# Nanobody replacements at the surface of a YkyB-like protein

The binder, a 114-residue nanobody, covered a patch of β-strands and the adjoining loops on a YkyB-like protein from Bacillota. No experiments underlie this account: all structures and binding outcomes were computed.

Target, possibly a single domain: MRYLKQNELDLASRYLFLSMAITVIRQDRKHMEQGKFKIKEPYMEMLGKMELEARKERRELRKQMDQMKLQVVESGRNDSFTSFLFLAHGYEEKRNYFNPAIRKKVENILFELMRRSQRSVQHDDQQPKVSNGNGPQE

Starting binder: QVQLVESGGGLVQAEGSLRLSCLVSGDISGFYIMGWYRQAPGKQREFVARIDDSDSPIYADSVRGRFTISKDNSKKTLYLQMGSLQPEDTAVYYCRLINRGDYWGQGTQVTVSS

Structure prediction before any mutation:
């Protein structure tokens, strides 16, 4: 068969969009560090937790892609579409994505990462409630 | 903007060796993949080898153990060292670069005689 199997496509697609989400988080962290916020530490902590979760998942996805000899790479871009080549062993598949749809996929991953980061909301809260602690993701 | 020029093809006897080179001109930014493909007369173009930014090579089963892909970033050159050549390796060999575009060289002929 000359086309990627559905599981190969799903795996490489997740890796691709998760990688974009990591880039977005890193850019946003840089912008927030340089921005004029009165109190930025809760937002910086949230983004840090999201990046950590994303990198953990990407590391696992990369292991699976390496076992399957899968790669994905940008092969073209214009104002409306971005093209990617999905490479598996000795065959390949080109896919064109509408740029706003890419943005939506990345946004959805960011929301998912926010929810996953909230699973560590069991903070030890023995200090008086007038002080801060590690903020939950919200 | 990006151009690829292959060299190093030629006629060689079976069990011989050749080294192909591919010079890249133009700017490369971000993640990329480079590779070698070949097309024998009357056949479809087929994958030979590819390598990414991390120098992690992937080979077609038919050439694994006989061919080695490598790159020299300072010279912007991709290489294919071909050993233990057989008549079935006879083809036009093409260099490819995928980096925010999909670029191909014009190819270099490799002919392996018995």
């Amino acid at each position: 068969m000359r086309y990627l199997k559905q599981n190969e496509l799903d795996l490489a697609s997740r890796y691709l969009f998760l990688s974009m989400a990591i880039t977005v988080i890193r850019q946003d962290r840089k912008h927030m560090e340089q921005g004029k916020f009165k109190i930025k530490e809760p937002y910086m902590e949230m983004l840090g937790k999201m990046e950590l979760e994303a990198r953990k998942e990407r590391r696992e996805l990369r292991k699976q892609m390496d076992q399957m000899k899968l790669q994905v790479v940008e092969s073209g871009r214009n104002d409306s579409f971005t093209s990617f080549l999905f490479l598996a062993h000795g065959y390949e598949e080109k896919r064109n994505y509408f740029n706003p749809a890419i943005r939506k996929k990345v946004e959805n991953i960011l929301f998912e990462l926010m929810r996953r980061s909230q699973r560590s909301v069991q903070h030890d809260d023995q200090q008086p409630k007038v002080s801060n602690g590690n903020g939950p993701q919200e | 903007q990006v151009q690829l020029v292959e060299s190093g093809g030629g006629l060689v006897q079976a069990e011989g060796s050749l080294r192909l080179s591919c010079l890249v001109s133009g700017d490369i930014s971000g993640f990329y993949i480079m590779g070698w493909y070949r097309q024998a007369p009357g056949k479809q173009r087929e994958f030979v080898a590819r390598i990414d930014d991390s120098d992690s090579p992937i080979y077609a089963d038919s050439v694994r153990g006989r061919f080695t892909i490598s790159k020299d970033n300072s010279k912007k050159t991709l290489y294919l060292q071909m050993g233990s050549l057989q008549p079935e390796d006879t083809a036009v060999y093409y260099c490819r670069l995928i980096n925010r575009g999909d670029y191909w060289g014009q190819g270099t002929q490799v002919t392996v005689s018995s």

Numbering is sequential along each chain and follows no antibody scheme. Target Val73, Leu85 and Leu87 offered a nonpolar surface, bordered by Lys69, Gln71, Glu74, His89 and Glu92. Each mutant was made from and compared with the reference, the best design up to that point.

## 1. Positions 31, 50, 100 and 101

Leucine in place of Phe31, tryptophan for Arg50, tyrosine for Arg100 and histidine for Gly101 were predicted to be highly detrimental. No reliable complex emerged. In the reference, Arg50 of CDR2 hydrogen-bonded to target Gln71 and the backbones of Lys69 and His89, a network that tryptophan would struggle to reproduce. The other replacements may also have contributed.

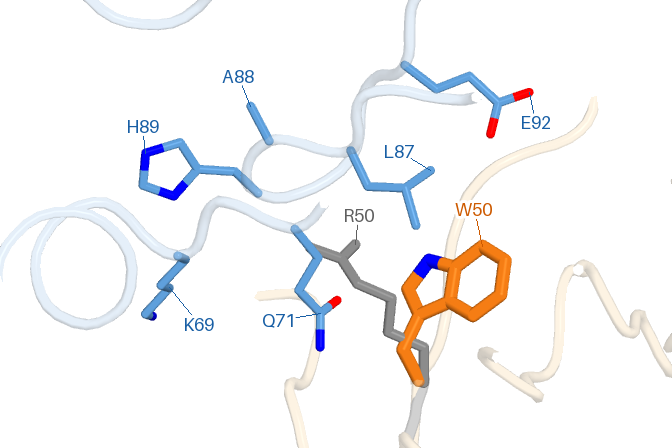
Tryptophan (orange) in place of Arg50 (gray), laid onto the reference pose near target Lys69, Gln71 and His89 (blue). These views use one predicted model apiece and draw its polar contacts as dashes; only those that persist from model to model count as bonds in the text.

## 2. Positions 33, 51, 54 and 100

Valine in place of Ile33, leucine for Ile51, arginine for Ser54 and glycine for Arg100 appeared to improve predicted binding. Where serine had made no steady contact, Arg54 formed a salt bridge with target Asp66, despite lying near Arg62. Binder Asp53 also paired with Arg62.

In CDR3, glycine gave up a salt bridge to target Glu74 but removed a positive charge near Arg77, and its backbone bonded to Glu74 and Gly76. Val33 still rested on target Val73 and Leu87, while Leu51 grazed Gln71. No replacement could be credited alone, and all four entered the new reference.

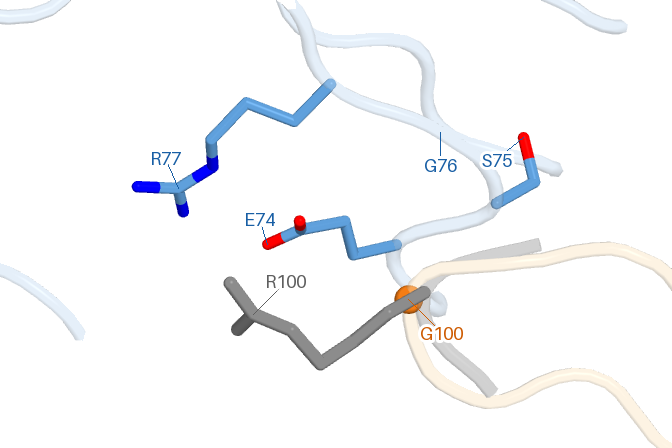
Glycine in place of Arg100, with target Glu74, Gly76 and Arg77.

## 3. Positions 52 and 99

With asparagine in place of Asp52 and serine for Asn99, the binder was predicted to rank above the reference. Asp52 had lain near target Asp66, so the neutral amide plausibly relieved repulsion. Ser99, like its predecessor, only brushed target Glu74. Binder Leu51 gained a backbone hydrogen bond to Gln71, and Gly101 recovered one to Ser75 that the starting design had made. This mutant became the reference.

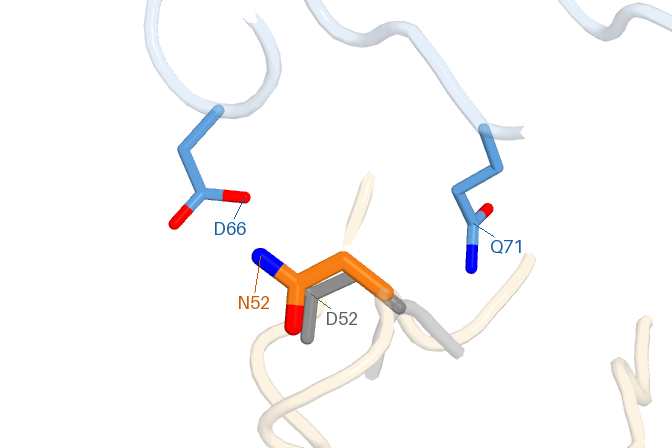
Asparagine in place of Asp52, with target Asp66 and Gln71.

## 4. Positions 52, 53, 54 and 102

Aspartate in place of Asn52, glycine for Asp53, alanine for Arg54 and glutamine for Asp102 appeared to compromise modelled binding severely. The salt bridge to target Asp66 disappeared, as did hydrogen bonds from binder positions 50, 51 and 53 to Gln71. Closer packing of Gln102 against target Ser75 and Leu85 apparently could not offset these polar losses.

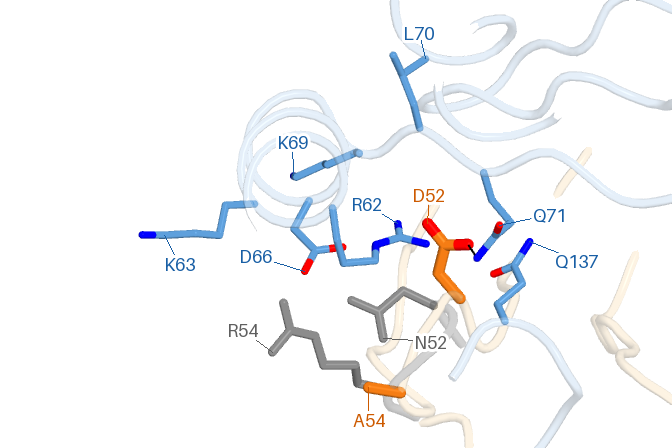
Alanine in place of Arg54 and aspartate for Asn52, with target Arg62, Asp66 and Gln71.

## 5. Positions 31, 51, 100 and 102

Leucine in place of Phe31, serine for Leu51, tyrosine for Gly100 and threonine for Asp102 sharply reduced predicted binding. The model could not place the binder with confidence. Phe31 and Asp102 had made only marginal contacts, whereas Leu51 and Gly100 had bonded through their backbones to target Gln71 and Glu74. Disturbed loop geometry was one possible cause.

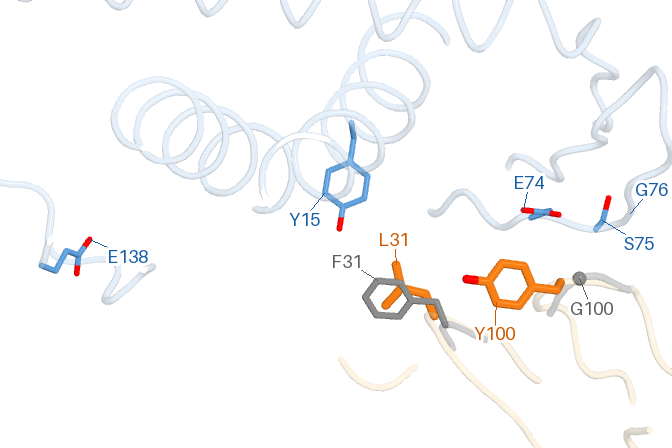
Tyrosine in place of Gly100 and leucine for Phe31, with target Glu74, Ser75 and Glu138.

## 6. Positions 53 and 58

With phenylalanine in place of Asp53 and valine for Ile58, the complex was predicted to form about as readily. The ring exchanged a hydrogen bond to target Gln71 for packing against Tyr15, Arg62, Met65, Asp66 and Gln71. Val58 stayed on Lys69. Binder Arg54 lost its salt bridge, however, and gains and losses seemed to cancel. The reference was retained.

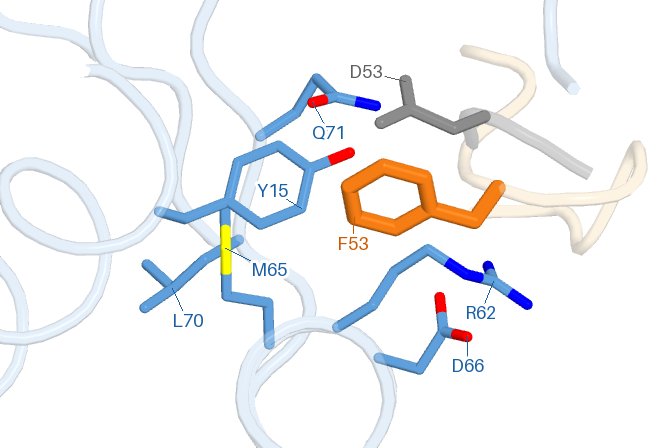
Phenylalanine in place of Asp53, with target Tyr15, Arg62, Met65 and Gln71.

## 7. Positions 98 and 102

Arginine in place of Ile98 with lysine for Asp102 was computed to be strongly detrimental. No dependable pose was found. Ile98 had nestled against target Val73, Ser75 and Leu85, a largely nonpolar site probably ill suited to a charge, although the reversal at 102 may have shared the blame.

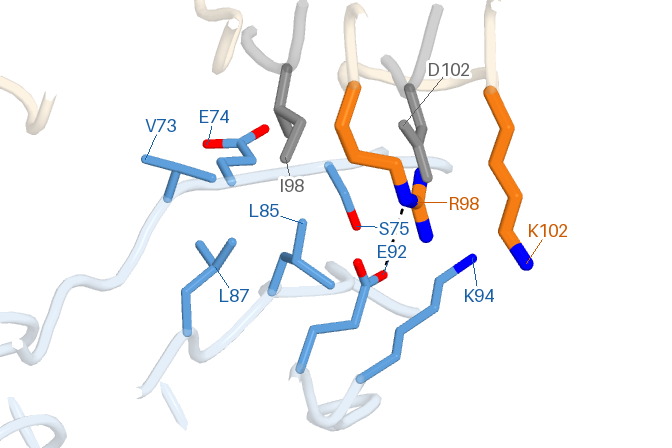
Arginine in place of Ile98 and lysine for Asp102, with target Val73, Ser75 and Leu85.

## 8. Positions 59 and 100

Phenylalanine in place of Tyr59 and leucine for Gly100 appeared to impair predicted binding. Phe59 preserved the backbone hydrogen bond to target His89. Leu100 lay against Glu74 but lacked glycine's backbone bond to it, making this replacement the likelier cause.

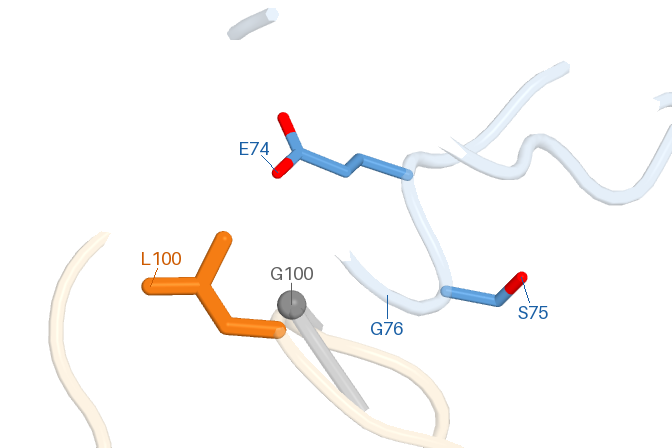
Leucine in place of Gly100, with target Glu74, Ser75 and Gly76.

## 9. Positions 31, 51, 57 and 58

With isoleucine in place of Phe31, Leu51 and Pro57, and valine for Ile58, the binder was predicted to rank alongside the reference. Positions 31 and 57 remained peripheral, and Val58 again met target Lys69. Binder positions 51 and 53 lost their bonds to Gln71, and Gly101 its bond to Ser75, while Arg64 gained one to His89. The contacts did not readily explain this tolerance. The reference stood.

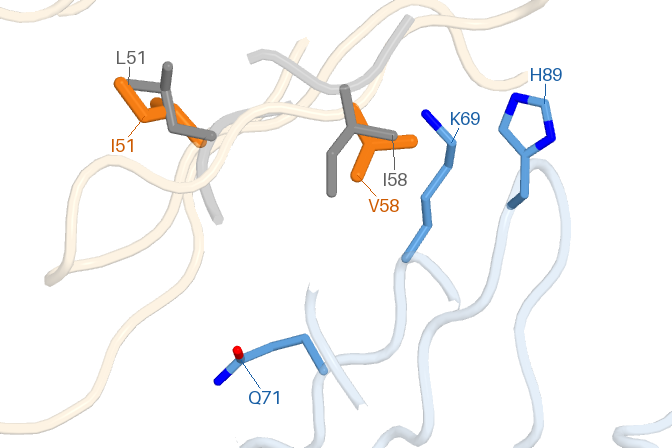
Valine in place of Ile58 and isoleucine for Leu51, with target Lys69, Gln71 and His89.

## 10. Positions 51 and 54

Isoleucine in place of Leu51 and glutamate for Arg54 appeared to weaken modelled binding. Glu54 traded the salt bridge with target Asp66 for bridges to Arg58 and Arg62 and a hydrogen bond to Tyr15. Positions 51 and 53 lost their bonds to Gln71, though binder Ser56 gained one. Ile51 had been tolerated in mutant 9, which pointed tentatively to the glutamate despite its favorable-looking contacts.

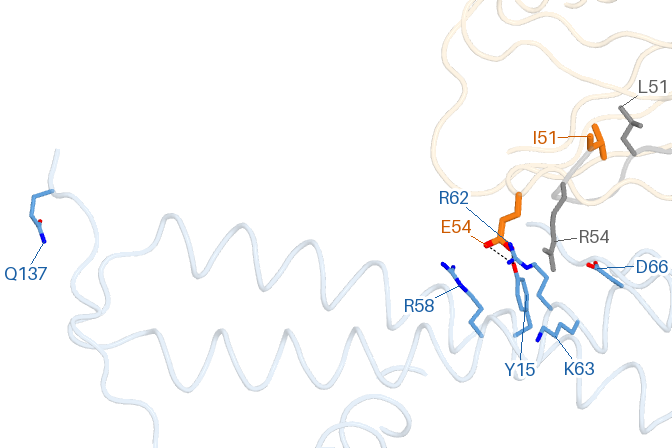
Glutamate in place of Arg54 and isoleucine for Leu51, with target Arg58, Arg62 and Asp66.

## 11. Positions 58 and 100

Arginine in place of Ile58 and methionine for Gly100 greatly reduced predicted binding. Met100 kept the backbone bond to target Glu74. Arg58, however, only skimmed Lys69, where isoleucine had packed, perhaps because both were positive. Neighboring bonds also gave way, from binder Arg50 to Lys69 and from Leu51 and Asp53 to Gln71.

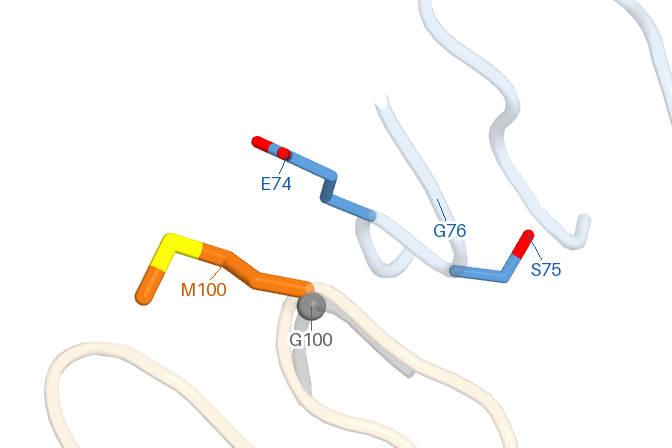
Methionine in place of Gly100, with target Glu74, Ser75 and Gly76.

## 12. Positions 50, 52, 53 and 96

With proline in place of Arg50, glycine for Asn52, histidine for Asp53 and isoleucine for Arg96, the complex was predicted to form far less readily. Its geometry remained uncertain. Proline could not donate the hydrogen bonds of Arg50, nor could isoleucine replace the salt bridge from Arg96 to target Glu92.

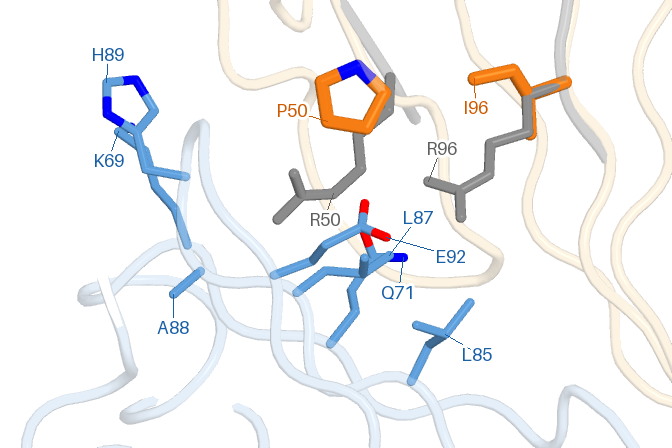
Proline in place of Arg50 and isoleucine for Arg96, laid onto the reference pose near target Gln71, His89 and Glu92.

## 13. Positions 50 and 100

Glutamate in place of Arg50 with valine for Gly100 was computed to be very harmful. No convincing complex resulted. A carboxylate cannot donate hydrogen bonds to backbone carbonyls, the likely partners of Arg50, and branched valine may have restricted the CDR3 backbone beside target Glu74.

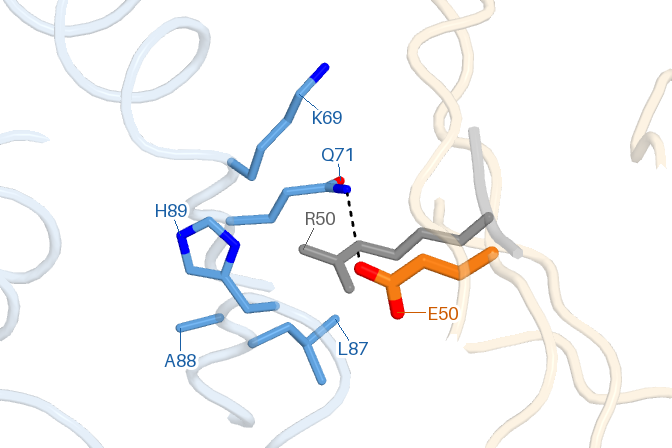
Glutamate in place of Arg50, with target Lys69, Gln71, Leu87 and His89.

## 14. Positions 58, 98, 100 and 101

Tryptophan in place of Ile58, glutamate for Ile98, histidine for Gly100 and glutamate for Gly101 appeared to impair predicted binding drastically. The binder found no trustworthy placement. Glu98 would have brought a charge to target Val73 and Leu85, and both glycines that had bonded to the Glu74–Ser75 backbone were gone.

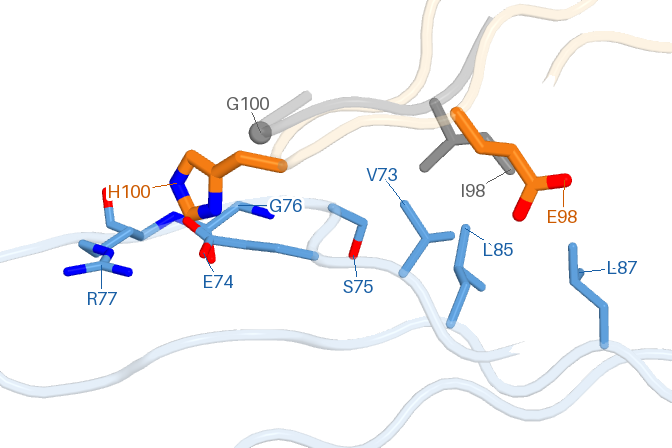
Glutamate in place of Ile98 and histidine for Gly100, laid onto the reference pose near target Val73, Glu74 and Leu85.

## 15. Positions 50, 53, 96 and 98

With isoleucine in place of Arg50, arginine for Asp53, lysine for Arg96 and methionine for Ile98, the binder was predicted to rank far below the reference. No pose could be assigned reliably. Isoleucine might have preserved packing on target Leu87, but not the side-chain hydrogen bonds of Arg50. Arg53 would also have added positive charge near target Arg62.

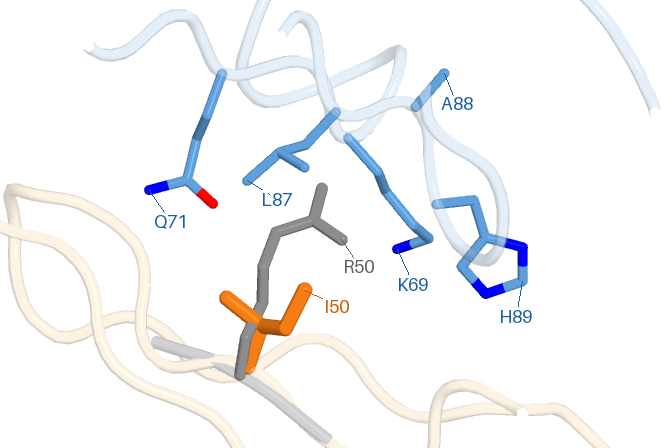
Isoleucine in place of Arg50, laid onto the reference pose near target Gln71, Leu87 and His89.

## 16. Positions 31, 54, 96 and 98

Valine in place of Phe31, tyrosine for Arg54, lysine for Arg96 and leucine for Ile98 appeared to compromise modelled binding heavily. The binding mode was unresolved. Tyrosine could not form a salt bridge with target Asp66. Lysine and leucine conserved charge and hydrophobicity, but may have fitted target Glu92 and the Val73–Leu85 surface less well.

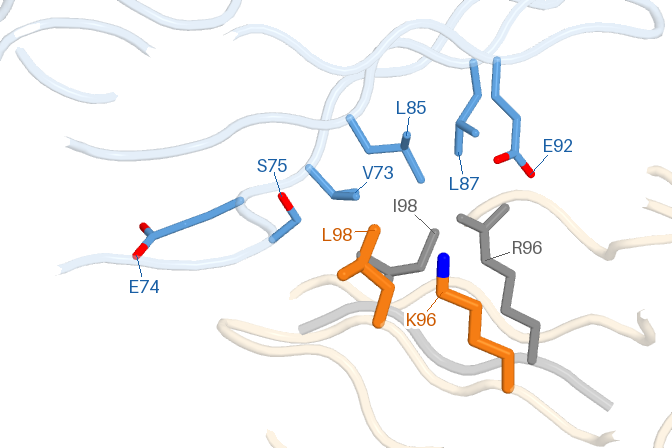
Leucine in place of Ile98 and lysine for Arg96, with target Val73, Leu85 and Glu92.

## The final design and the target's preferences

Mutant 3 was the best design overall, with a confidently modelled interface and predicted binding far better than at the start. It carried Val33, Leu51, Asn52, Arg54, Ser99 and Gly100.

Final binder: QVQLVESGGGLVQAEGSLRLSCLVSGDISGFYVMGWYRQAPGKQREFVARLNDRDSPIYADSVRGRFTISKDNSKKTLYLQMGSLQPEDTAVYYCRLISGGDYWGQGTQVTVSS

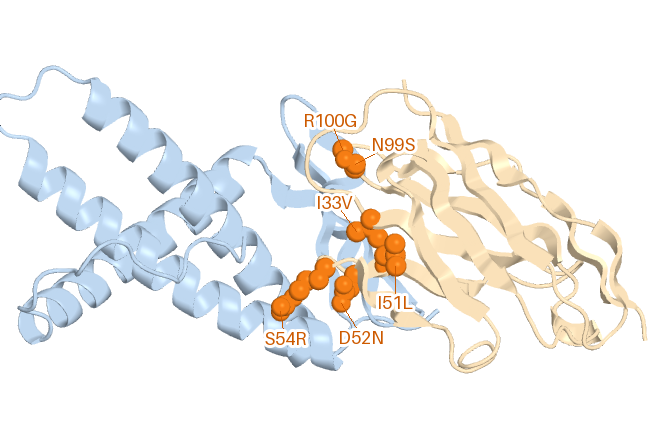
The final complex, with the target pale blue, the binder pale orange and side chains that differ from the start as orange spheres.

The predictions favored a nonpolar center with a polar rim, although no replacement was tested alone. Binder Val33 and Ile98 covered target Val73, Leu85 and Leu87 with branched aliphatic side chains, and framework Phe47 rested on His89 and Gly90. Arg50 bonded to Lys69, Gln71 and His89, and Arg96 paired with Glu92. Every mutant altering position 50, 96 or 98 was predicted to fare far worse.

Near target Asp66, the models preferred arginine at 54 and neutral asparagine at 52. Isoleucine or valine at 58 suited Lys69, position 53 accepted aspartate or phenylalanine, and glycines at 100 and 101 suited backbone pairing with Glu74 and Ser75. The predictions argued against charge at 98, arginine at 58, larger residues at 100 and any loss of the Arg50 hydrogen-bond network.